Designing a minibinder against phycocyanin

The starting design is a 71-residue minibinder whose two helices, joined by a loop, lie against phycocyanin from Pseudanabaena sp. PCC 7367. Every structure here is a computed model of the two proteins together, and every binding outcome is a prediction drawn from such models.

Target sequence: MFTITRSFEGMILEPERSYLQDNDLRELEQYAHSFTDRLKAYELVRDYADEIVLDALKRLAADYPEQARANKQDKCQYDMTIVLRYMALSMLREDEHFFRDKMIDWLGTVITSSHVRAECADGYTKLYKVISSRLPANRAVMFKPYIDIAIATFKGSLQ

Starting binder: SEEEEVAREIRAVAVIIRELFEMLEELEESFGVFGDDEDKVEEKLAEAFARFLRHVRMLRILRRRERARNR

A model of the two together, with the target as the first chain:
């Protein structure tokens, strides 16, 4: 995945010592040209974040009724909304490393038991299904790498 | 000279990339607090990306002219 801050760090720090190859210029042009599409996807998620999260949590509750009865819905909604907003920002930045770092920091403050982790991971599977149902396919697919990072983070060895 | 022109365009691109990241950080800081402020940051981002694209395209033009001279 292209990450402009990592690919062009030398040019940003020392532009007078930089030489941009034709491929570098094409990558920069692509990054700039695609911004409008990324911004539209970002704005859709920003504007409908609450509805998207609530729909995902309704789908999750259908699969995990005992957790729904545990009455933790407000915290789950808050947590997933925060993750969704950082997911959208990371997609807008086109920066998977940025999102990975945010997920690690966030999970360190909200670490829970392993079976809660499995339900959280499935929650983000539901989240991607909702995003896919509400956005055109070409915009929804922009979130897939970040959804995968979130799922992997909850399933991963932070424990 | 054309070498100086290329250097100016590269420096302009570097400056704009730094501005873009500062605006993206500003966007992160404004999460969910004030929608109007967020819209303003997004507008500045769009304008900065338009300037960025123009400079990158100028660099491609200058690169093409350099190759034509060296034929």
């Amino acid at each position: 995945m292209f990450t402009i801050t990592r690919s062009f760090e030398g040019m940003i720090l020392e532009p007078e010592r930089s030489y941009l190859q034709d491929n570098d210029l094409r990558e920069l042009e692509q990054y700039a040209h695609s911004f409008t599409d990324r911004l539209k996807a970002y704005e859709l998620v920003r504007d409908y974040a609450d509805e998207i999260v609530l729909d995902a949590l309704k789908r999750l509750a259908a699969d995990y009724p005992e957790q729904a009865r545990a009455n933790k819905q407000d915290k789950c909604q808050y947590d997933m909304t925060i993750v969704l907003r950082y997911m959208a920002l990371s997609m807008l930045r086109e920066d998977e490393h940025f999102f990975r770092d945010k997920m690690i920091d966030w999970l360190g403050t909200v670490i829970t038991s392993s079976h809660v982790r499995a339900e959280c991971a499935d929650g983000y599977t539901k989240l991607y299904k909702v995003i896919s149902s509400r956005l055109p396919a070409n915009r929804a697919v922009m979130f897939k790498p970040y959804i995968d990072i979130a799922i992997a983070t909850f399933k991963g060895s932070l424990q | 000279s054309e070498e100086e022109e290329v250097a100016r365009e590269i420096r302009a691109v570097a400056v704009i990339i730094r501005e873009l990241f500062e605006m993206l950080e500003e966007l992160e800081e404004s999460f969910g607090v004030f929608g109007d402020d967020e819209d303003k940051v997004e507008e500045k981002l769009a304008e900065a990306f338009a300037r960025f694209l123009r400079h990158v395209r100028m660099l491609r033009i200058l690169r093409r002219r350099e190759r034509a001279r060296n034929r």

The binder's first helix runs from target Met11, Ile12 and Pro15 toward target Tyr86, Leu89 and Lys102. Its second helix begins with acidic residues beside target Arg46, lays hydrophobic side chains along target Phe35, Ala32, Leu28 and Leu25, and ends with arginines near target Asp22. Each round mutates the best design so far and is compared with it.

1. In which direction do p.Phe49His and p.Arg60Leu push predicted binding? Upward, and both are carried forward. On the second helix, His49 keeps phenylalanine's contact with target Ala32 and Phe35, gives up Tyr31 and adds a hydrogen bond to the Ala32 backbone. Arg60 pairs with target Glu29 but also lies near the like-charged Arg26, whereas Leu60 simply rests against target Leu25 and Glu29. The new bond or the relief of repulsion could explain the gain.

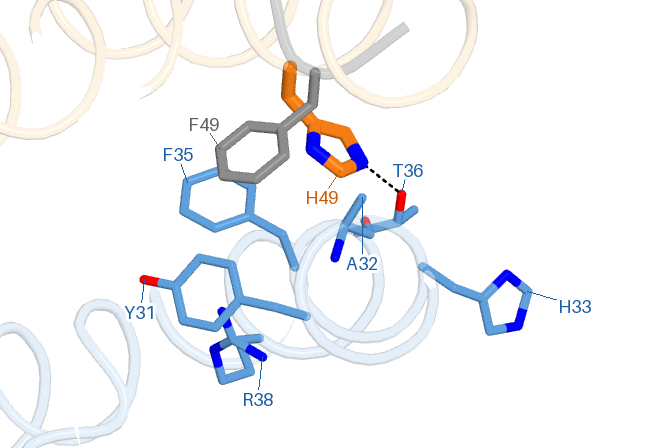
The p.Phe49His site near target Tyr31, Ala32 and Phe35, with the old side chain gray, the new one orange and target residues blue. The close-ups each come from a single predicted structure, whose polar contacts are dashed; the text counts only contacts that most of the models share.

2. Would you be able to tell me whether p.Ile17Leu and p.Phe52Trp damage the modeled interface? Yes, binding likely suffers, and neither is kept. Leu17 still meets target Ile12, and Trp52 still meets target Leu28, Tyr31 and Ala32, but both lose the contact their predecessors make with target Ile4. Since both remain hydrophobic, the problem may be shape.

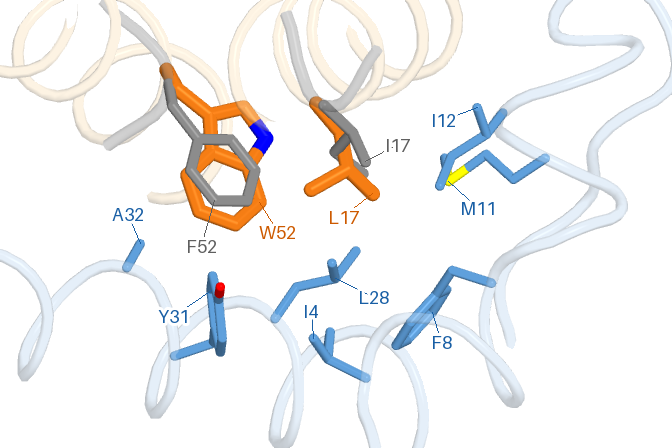
The p.Phe52Trp and p.Ile17Leu sites among target Ile4, Ile12, Leu28 and Tyr31.

3. Do p.Leu27Ile, p.Phe31Gly, p.Phe34Glu and p.Glu42Leu reduce predicted affinity? No, they raise it, and all four join the best design so far. Glu42 forms a salt bridge with target Arg46 but sits uncomfortably near target Glu43; Leu42 instead nestles against target Leu39 and Tyr42. Ile27 trades contact with target Tyr42 for a backbone hydrogen bond to target Arg85. In the loop, Gly31 largely abandons phenylalanine's contacts with target Arg85, Tyr86 and Leu89, while position 34 has no lasting contact either way. Leucine's hydrophobic fit is a plausible contributor, though the round cannot apportion credit.

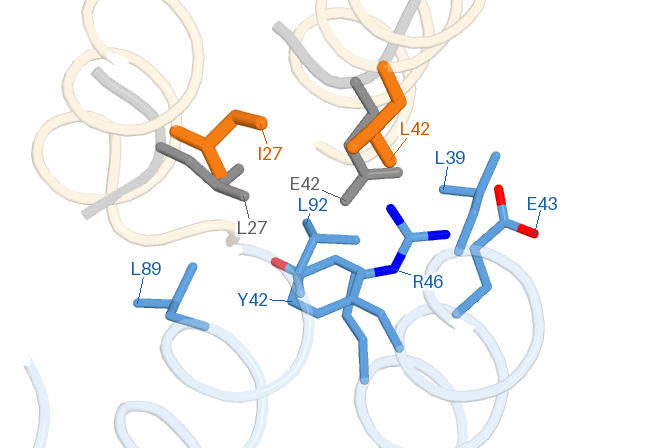
The p.Glu42Leu and p.Leu27Ile sites beside target Leu39, Tyr42, Glu43 and Leu89.

4. Good or bad for predicted binding: p.Leu20Glu, p.Leu42Ala, p.Phe52Asp and p.Arg67Met? Very bad, and the set is dropped. The model cannot place this variant reliably, so its contacts are unknown. Before mutation, Leu20 grazes target Tyr31, Leu42 covers target Leu39 and Tyr42, and Arg67 pairs with target Asp22. Phe52 sits among target Ile4, Leu28, Tyr31 and Ala32, where burying aspartate's charge would probably be costly.

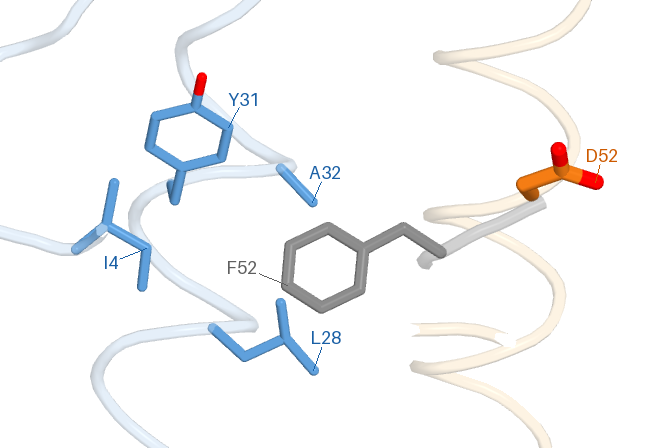
The p.Phe52Asp site among target Ile4, Leu28, Tyr31 and Ala32.

5. Would you kindly tell me whether p.Leu53Glu is a predicted gain or loss? Seemingly neither, so leucine stays. Leu53 touches target Glu29 and Ala32, while Glu53 touches Ala32 and His33, and binder Arg57 loses its salt bridge to target Glu29. This part of the second helix appears able to accommodate a charged side chain.

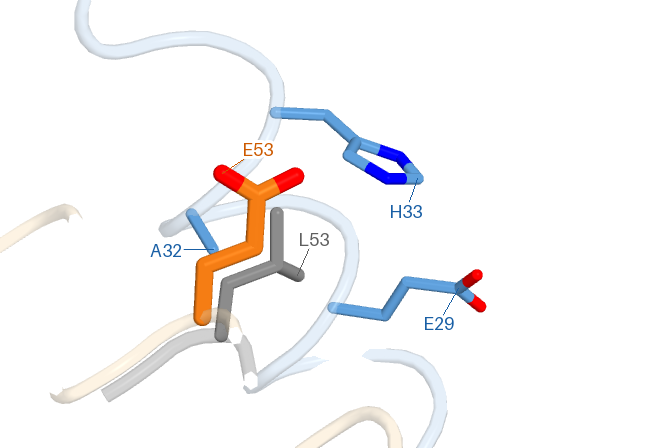
The p.Leu53Glu site beside target Glu29, Ala32 and His33.

6. In which direction do p.Ala14Glu and p.Glu28Leu push predicted binding? Downward, so both are discarded. On the first helix, little Ala14 fits against target Met11, Ile12 and Pro15, whereas Glu14 only brushes Pro15. Glu28 lies along target Tyr86, Leu89 and Phe98 and forms a salt bridge with Lys102; Leu28 retains only Phe98. Either a charge gained on a nonpolar patch or a charge lost beside lysine could be responsible.

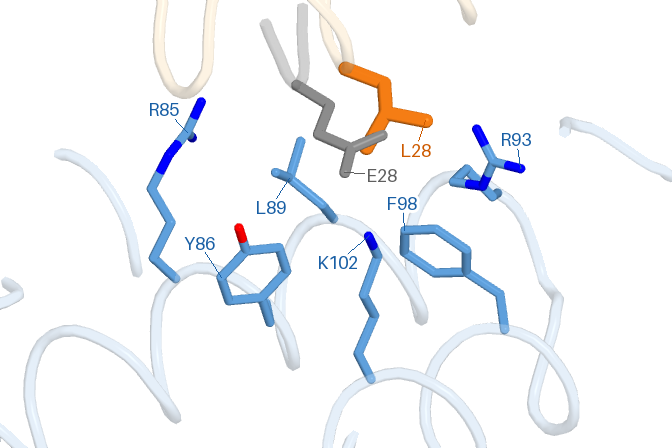
The p.Glu28Leu site near target Tyr86, Leu89, Phe98 and Lys102.

7. Would you be able to tell me whether p.Glu25Asp, p.Glu28Thr, p.Leu42Arg and p.His49Ile damage the modeled interface? Yes, binding likely suffers badly, and none is kept. Asp25 turns a faint contact with target Arg93 into a salt bridge, and Ile49 adds target Ala32 to histidine's contact with Phe35. Thr28 gains a backbone hydrogen bond to target Arg85 but loses Phe98 and Lys102. Arg42 pairs with target Glu43, yet leaves Tyr42 and approaches the positive Arg46. The new salt bridges evidently do not make up for the other changes.

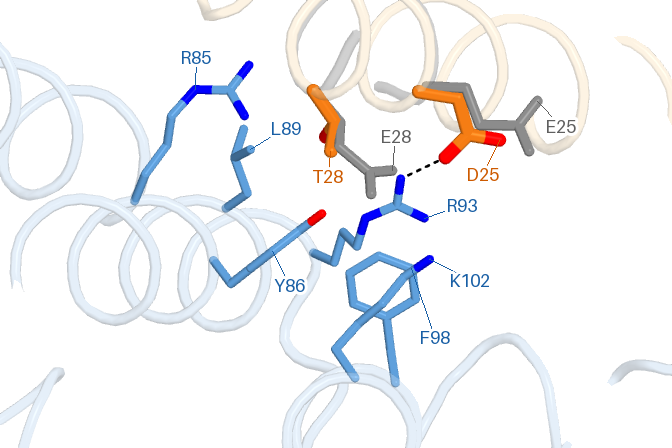
The p.Glu28Thr and p.Glu25Asp sites near target Arg85, Arg93 and Lys102.

8. Do p.Glu25Tyr and p.Glu38Asp reduce predicted affinity? Yes, sharply, so the best design so far stands. Glu25 only grazes target Arg93, and Tyr25 finds no lasting partner. At the start of the second helix, Glu38 makes a hydrogen bond to target Tyr42 and a salt bridge to Arg46. Asp38, one carbon shorter, scarcely reaches either, although this round cannot show whether those lost contacts cause the drop.

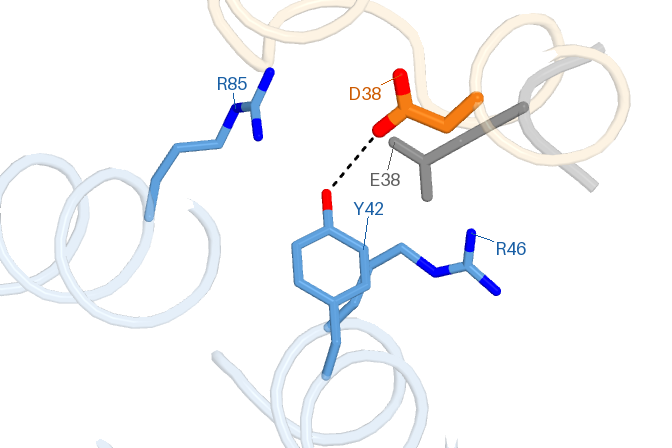
The p.Glu38Asp site beside target Tyr42, Arg46 and Arg85.

9. Good or bad for predicted binding: p.Glu28Pro? Bad, and glutamate remains. Pro28 makes a backbone hydrogen bond to target Arg85 but surrenders the contacts with Tyr86, Leu89 and Phe98 and the salt bridge to Lys102. Proline also tends to strain helices. Together with the leucine and threonine variants, this isolated mutation suggests that the target's basic surroundings favor an acid here.

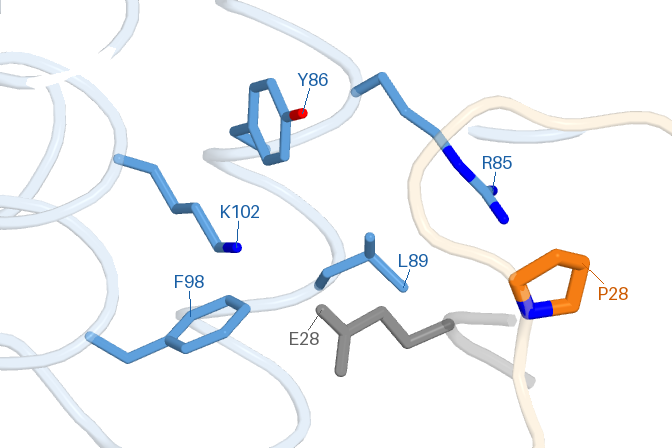
The p.Glu28Pro site near target Arg85, Tyr86, Leu89 and Lys102.

10. Would you kindly tell me whether p.Arg63Gln with p.Arg67Gln is a predicted gain or loss? Seemingly a loss, so the arginines stay. Both form salt bridges with target Asp22 from the far end of the second helix. Gln63 keeps the contact with target Tyr19 and the hydrogen bond to the Leu20 backbone, and Gln67 hydrogen-bonds to Asp22. Removing both positive charges from beside that aspartate plausibly accounts for the decline.

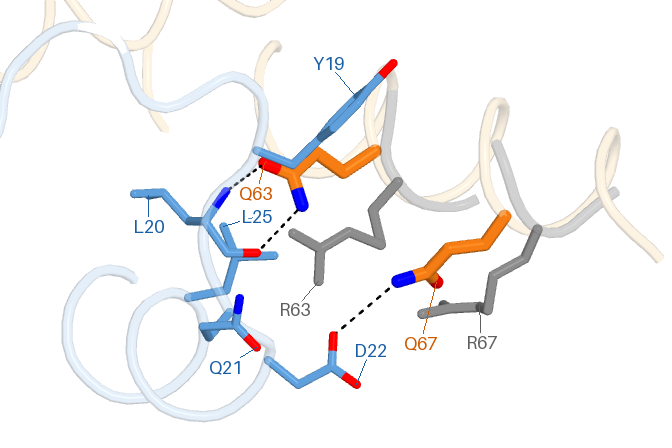
The p.Arg63Gln and p.Arg67Gln sites beside target Tyr19, Leu20 and Asp22.

11. In which direction do p.Phe21Tyr, p.Leu42Val, p.Leu53Val and p.Leu60Val push predicted binding? Downward, and all are dropped. Tyr21 keeps phenylalanine's contact with target Thr5 but loses Ile4 and Arg93. Val42 exchanges target Tyr42 for Glu43, Val53 leaves target Glu29 and hardly meets Ala32, and Val60 moves from target Leu25 to Glu29. Valine is shorter than leucine and less suited to helices, so poorer packing may contribute.

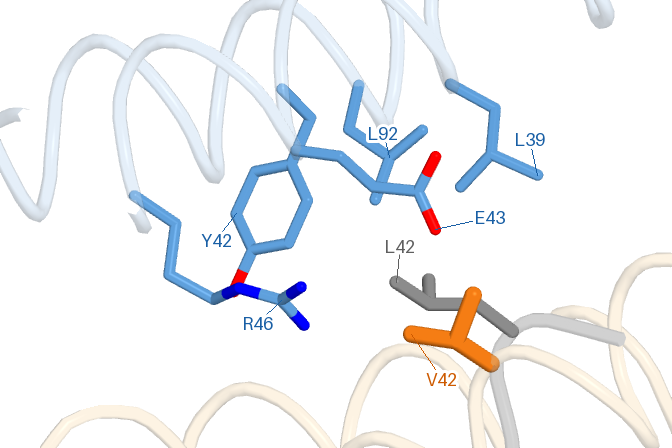
The p.Leu42Val site near target Leu39, Tyr42 and Glu43.

12. Would you be able to tell me whether p.Ala7Lys damages the modeled interface? No, it likely benefits binding, and it is carried forward. Ala7, early in the first helix, has no lasting target contact, and Lys7 merely skims target Leu20, which does not explain the gain. The binder does settle differently: its Ile10 and Val13 leave target Met11, while its Arg11, Ala14 and Val15 meet target Met11, Phe8 and Ile12, respectively. The benefit may come from this repositioning.

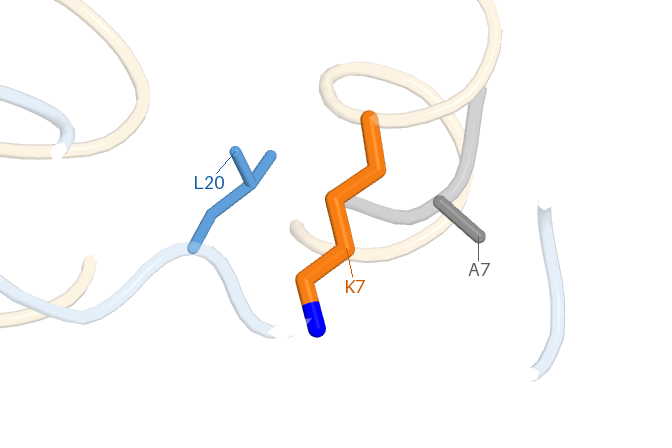
The p.Ala7Lys site near target Leu20, with the old binder laid onto the new pose.

13. Do p.Phe21Val, p.Glu25Lys, p.Glu28Lys and p.Leu42Phe reduce predicted affinity? Yes, greatly, and none is retained. No trustworthy pose emerges, leaving only the earlier contacts to reason from. In the best design so far, Glu25 now pairs with target Lys102 and Glu28 with target Arg85, so lysines could turn attraction into repulsion. Valine also shrinks the side chain resting on target Leu92 and Arg93, while phenylalanine enlarges the one on target Leu39 and Tyr42.

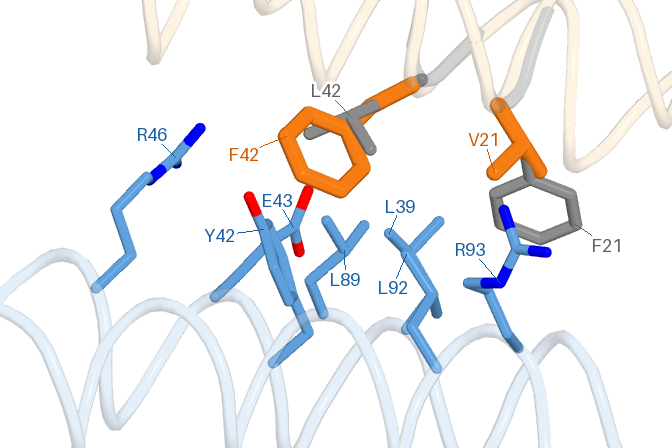
The p.Leu42Phe and p.Phe21Val sites near target Leu39, Tyr42, Leu92 and Arg93, with the variant laid onto the earlier design's pose.

14. Good or bad for predicted binding: p.Arg67Asp? Neither, and arginine stays. Arg67 forms a salt bridge with target Asp22, while Asp67 has no steady partner. That bridge seems dispensable, perhaps because binder Arg63 also pairs with Asp22. In hindsight, the decline in round 10 may reflect losing Arg63 or losing both arginines together.

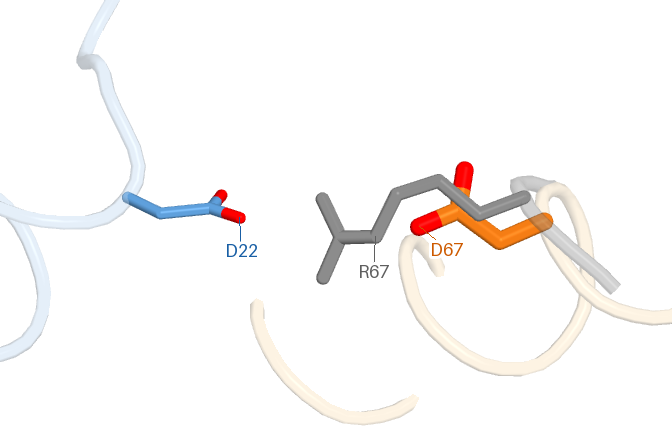
The p.Arg67Asp site beside target Asp22.

15. Would you kindly tell me whether p.Glu38Asp alone is a predicted gain or loss? Seemingly a large loss, so it is discarded. This time Asp38 preserves both the hydrogen bond to target Tyr42 and the salt bridge to Arg46, so its own contacts do not explain the result. The binder shifts, however, and its Arg11, Ala14 and Val15 lose the contacts gained in round 12.

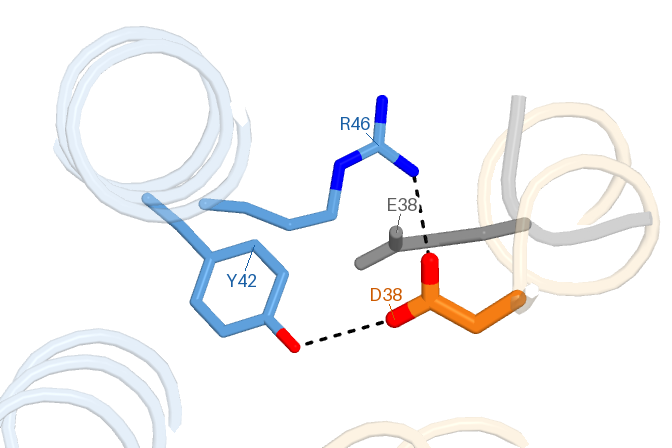
The p.Glu38Asp site beside target Tyr42 and Arg46.

16. In which direction do p.Glu38Pro and p.Arg67Thr push predicted binding? Nowhere; it stays about level, and neither is adopted. Thr67 loses target Asp22, as Asp67 does. Pro38 gives up the bonds to target Tyr42 and Arg46 and only brushes the latter. Proline is often tolerated at the start of a helix, which may help here. Glu38's bonds thus look nonessential, and aspartate's penalty seems to involve something beyond losing them.

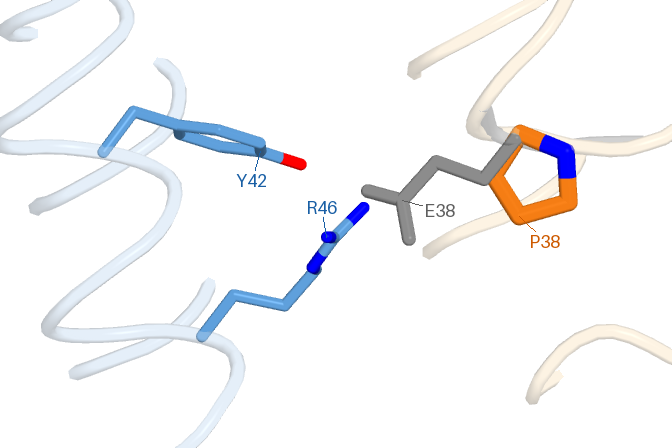
The p.Glu38Pro site beside target Tyr42 and Arg46.

The best design overall comes from round 12 and carries p.Ala7Lys, p.Leu27Ile, p.Phe31Gly, p.Phe34Glu, p.Glu42Leu, p.Phe49His and p.Arg60Leu. It is predicted to bind far better than the starting design, with a confidently modeled interface.

Final binder: SEEEEVKREIRAVAVIIRELFEMLEEIEESGGVEGDDEDKVLEKLAEAHARFLRHVRMLLILRRRERARNR

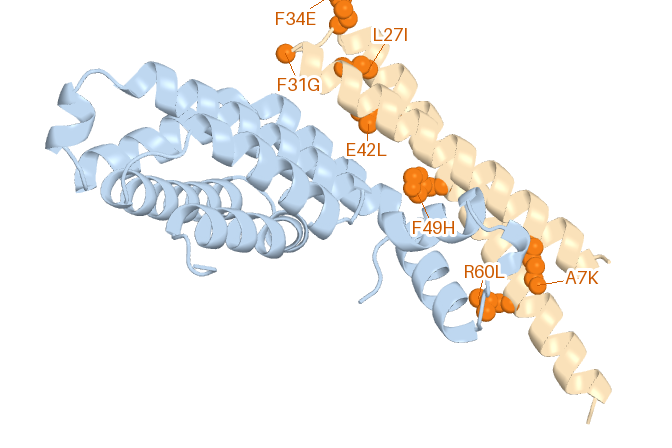
The whole final complex, with the target pale blue, the binder pale orange and the side chains that differ from the start as orange spheres.

What does this target want from a binder? The predictions favor a largely hydrophobic face on the second helix: Leu42 on target Leu39 and Tyr42, Phe52 on target Phe8 and Leu28, and Leu60 on target Leu25, with His49 against target Tyr31 and Phe35. On the first helix they favor small Ala14 by target Phe8 and Phe21 by target Leu92 and Arg93. Most of these preferences come from grouped mutations and remain tentative, whereas the benefit of Lys7 is seen on its own.

Around that face, the predictions favor complementary charge: Glu28 and probably Glu25 toward target Arg85 and Lys102, and Arg63 toward target Asp22. Positions 53 and 67 appear more forgiving, and position 38 accepts glutamate or apparently proline. The models argue most clearly against aspartate at 38 and proline at 28, and more cautiously against lysines at 25 and 28, charge at 14 or 52, and resizing the side chains at 21, 42 and 52.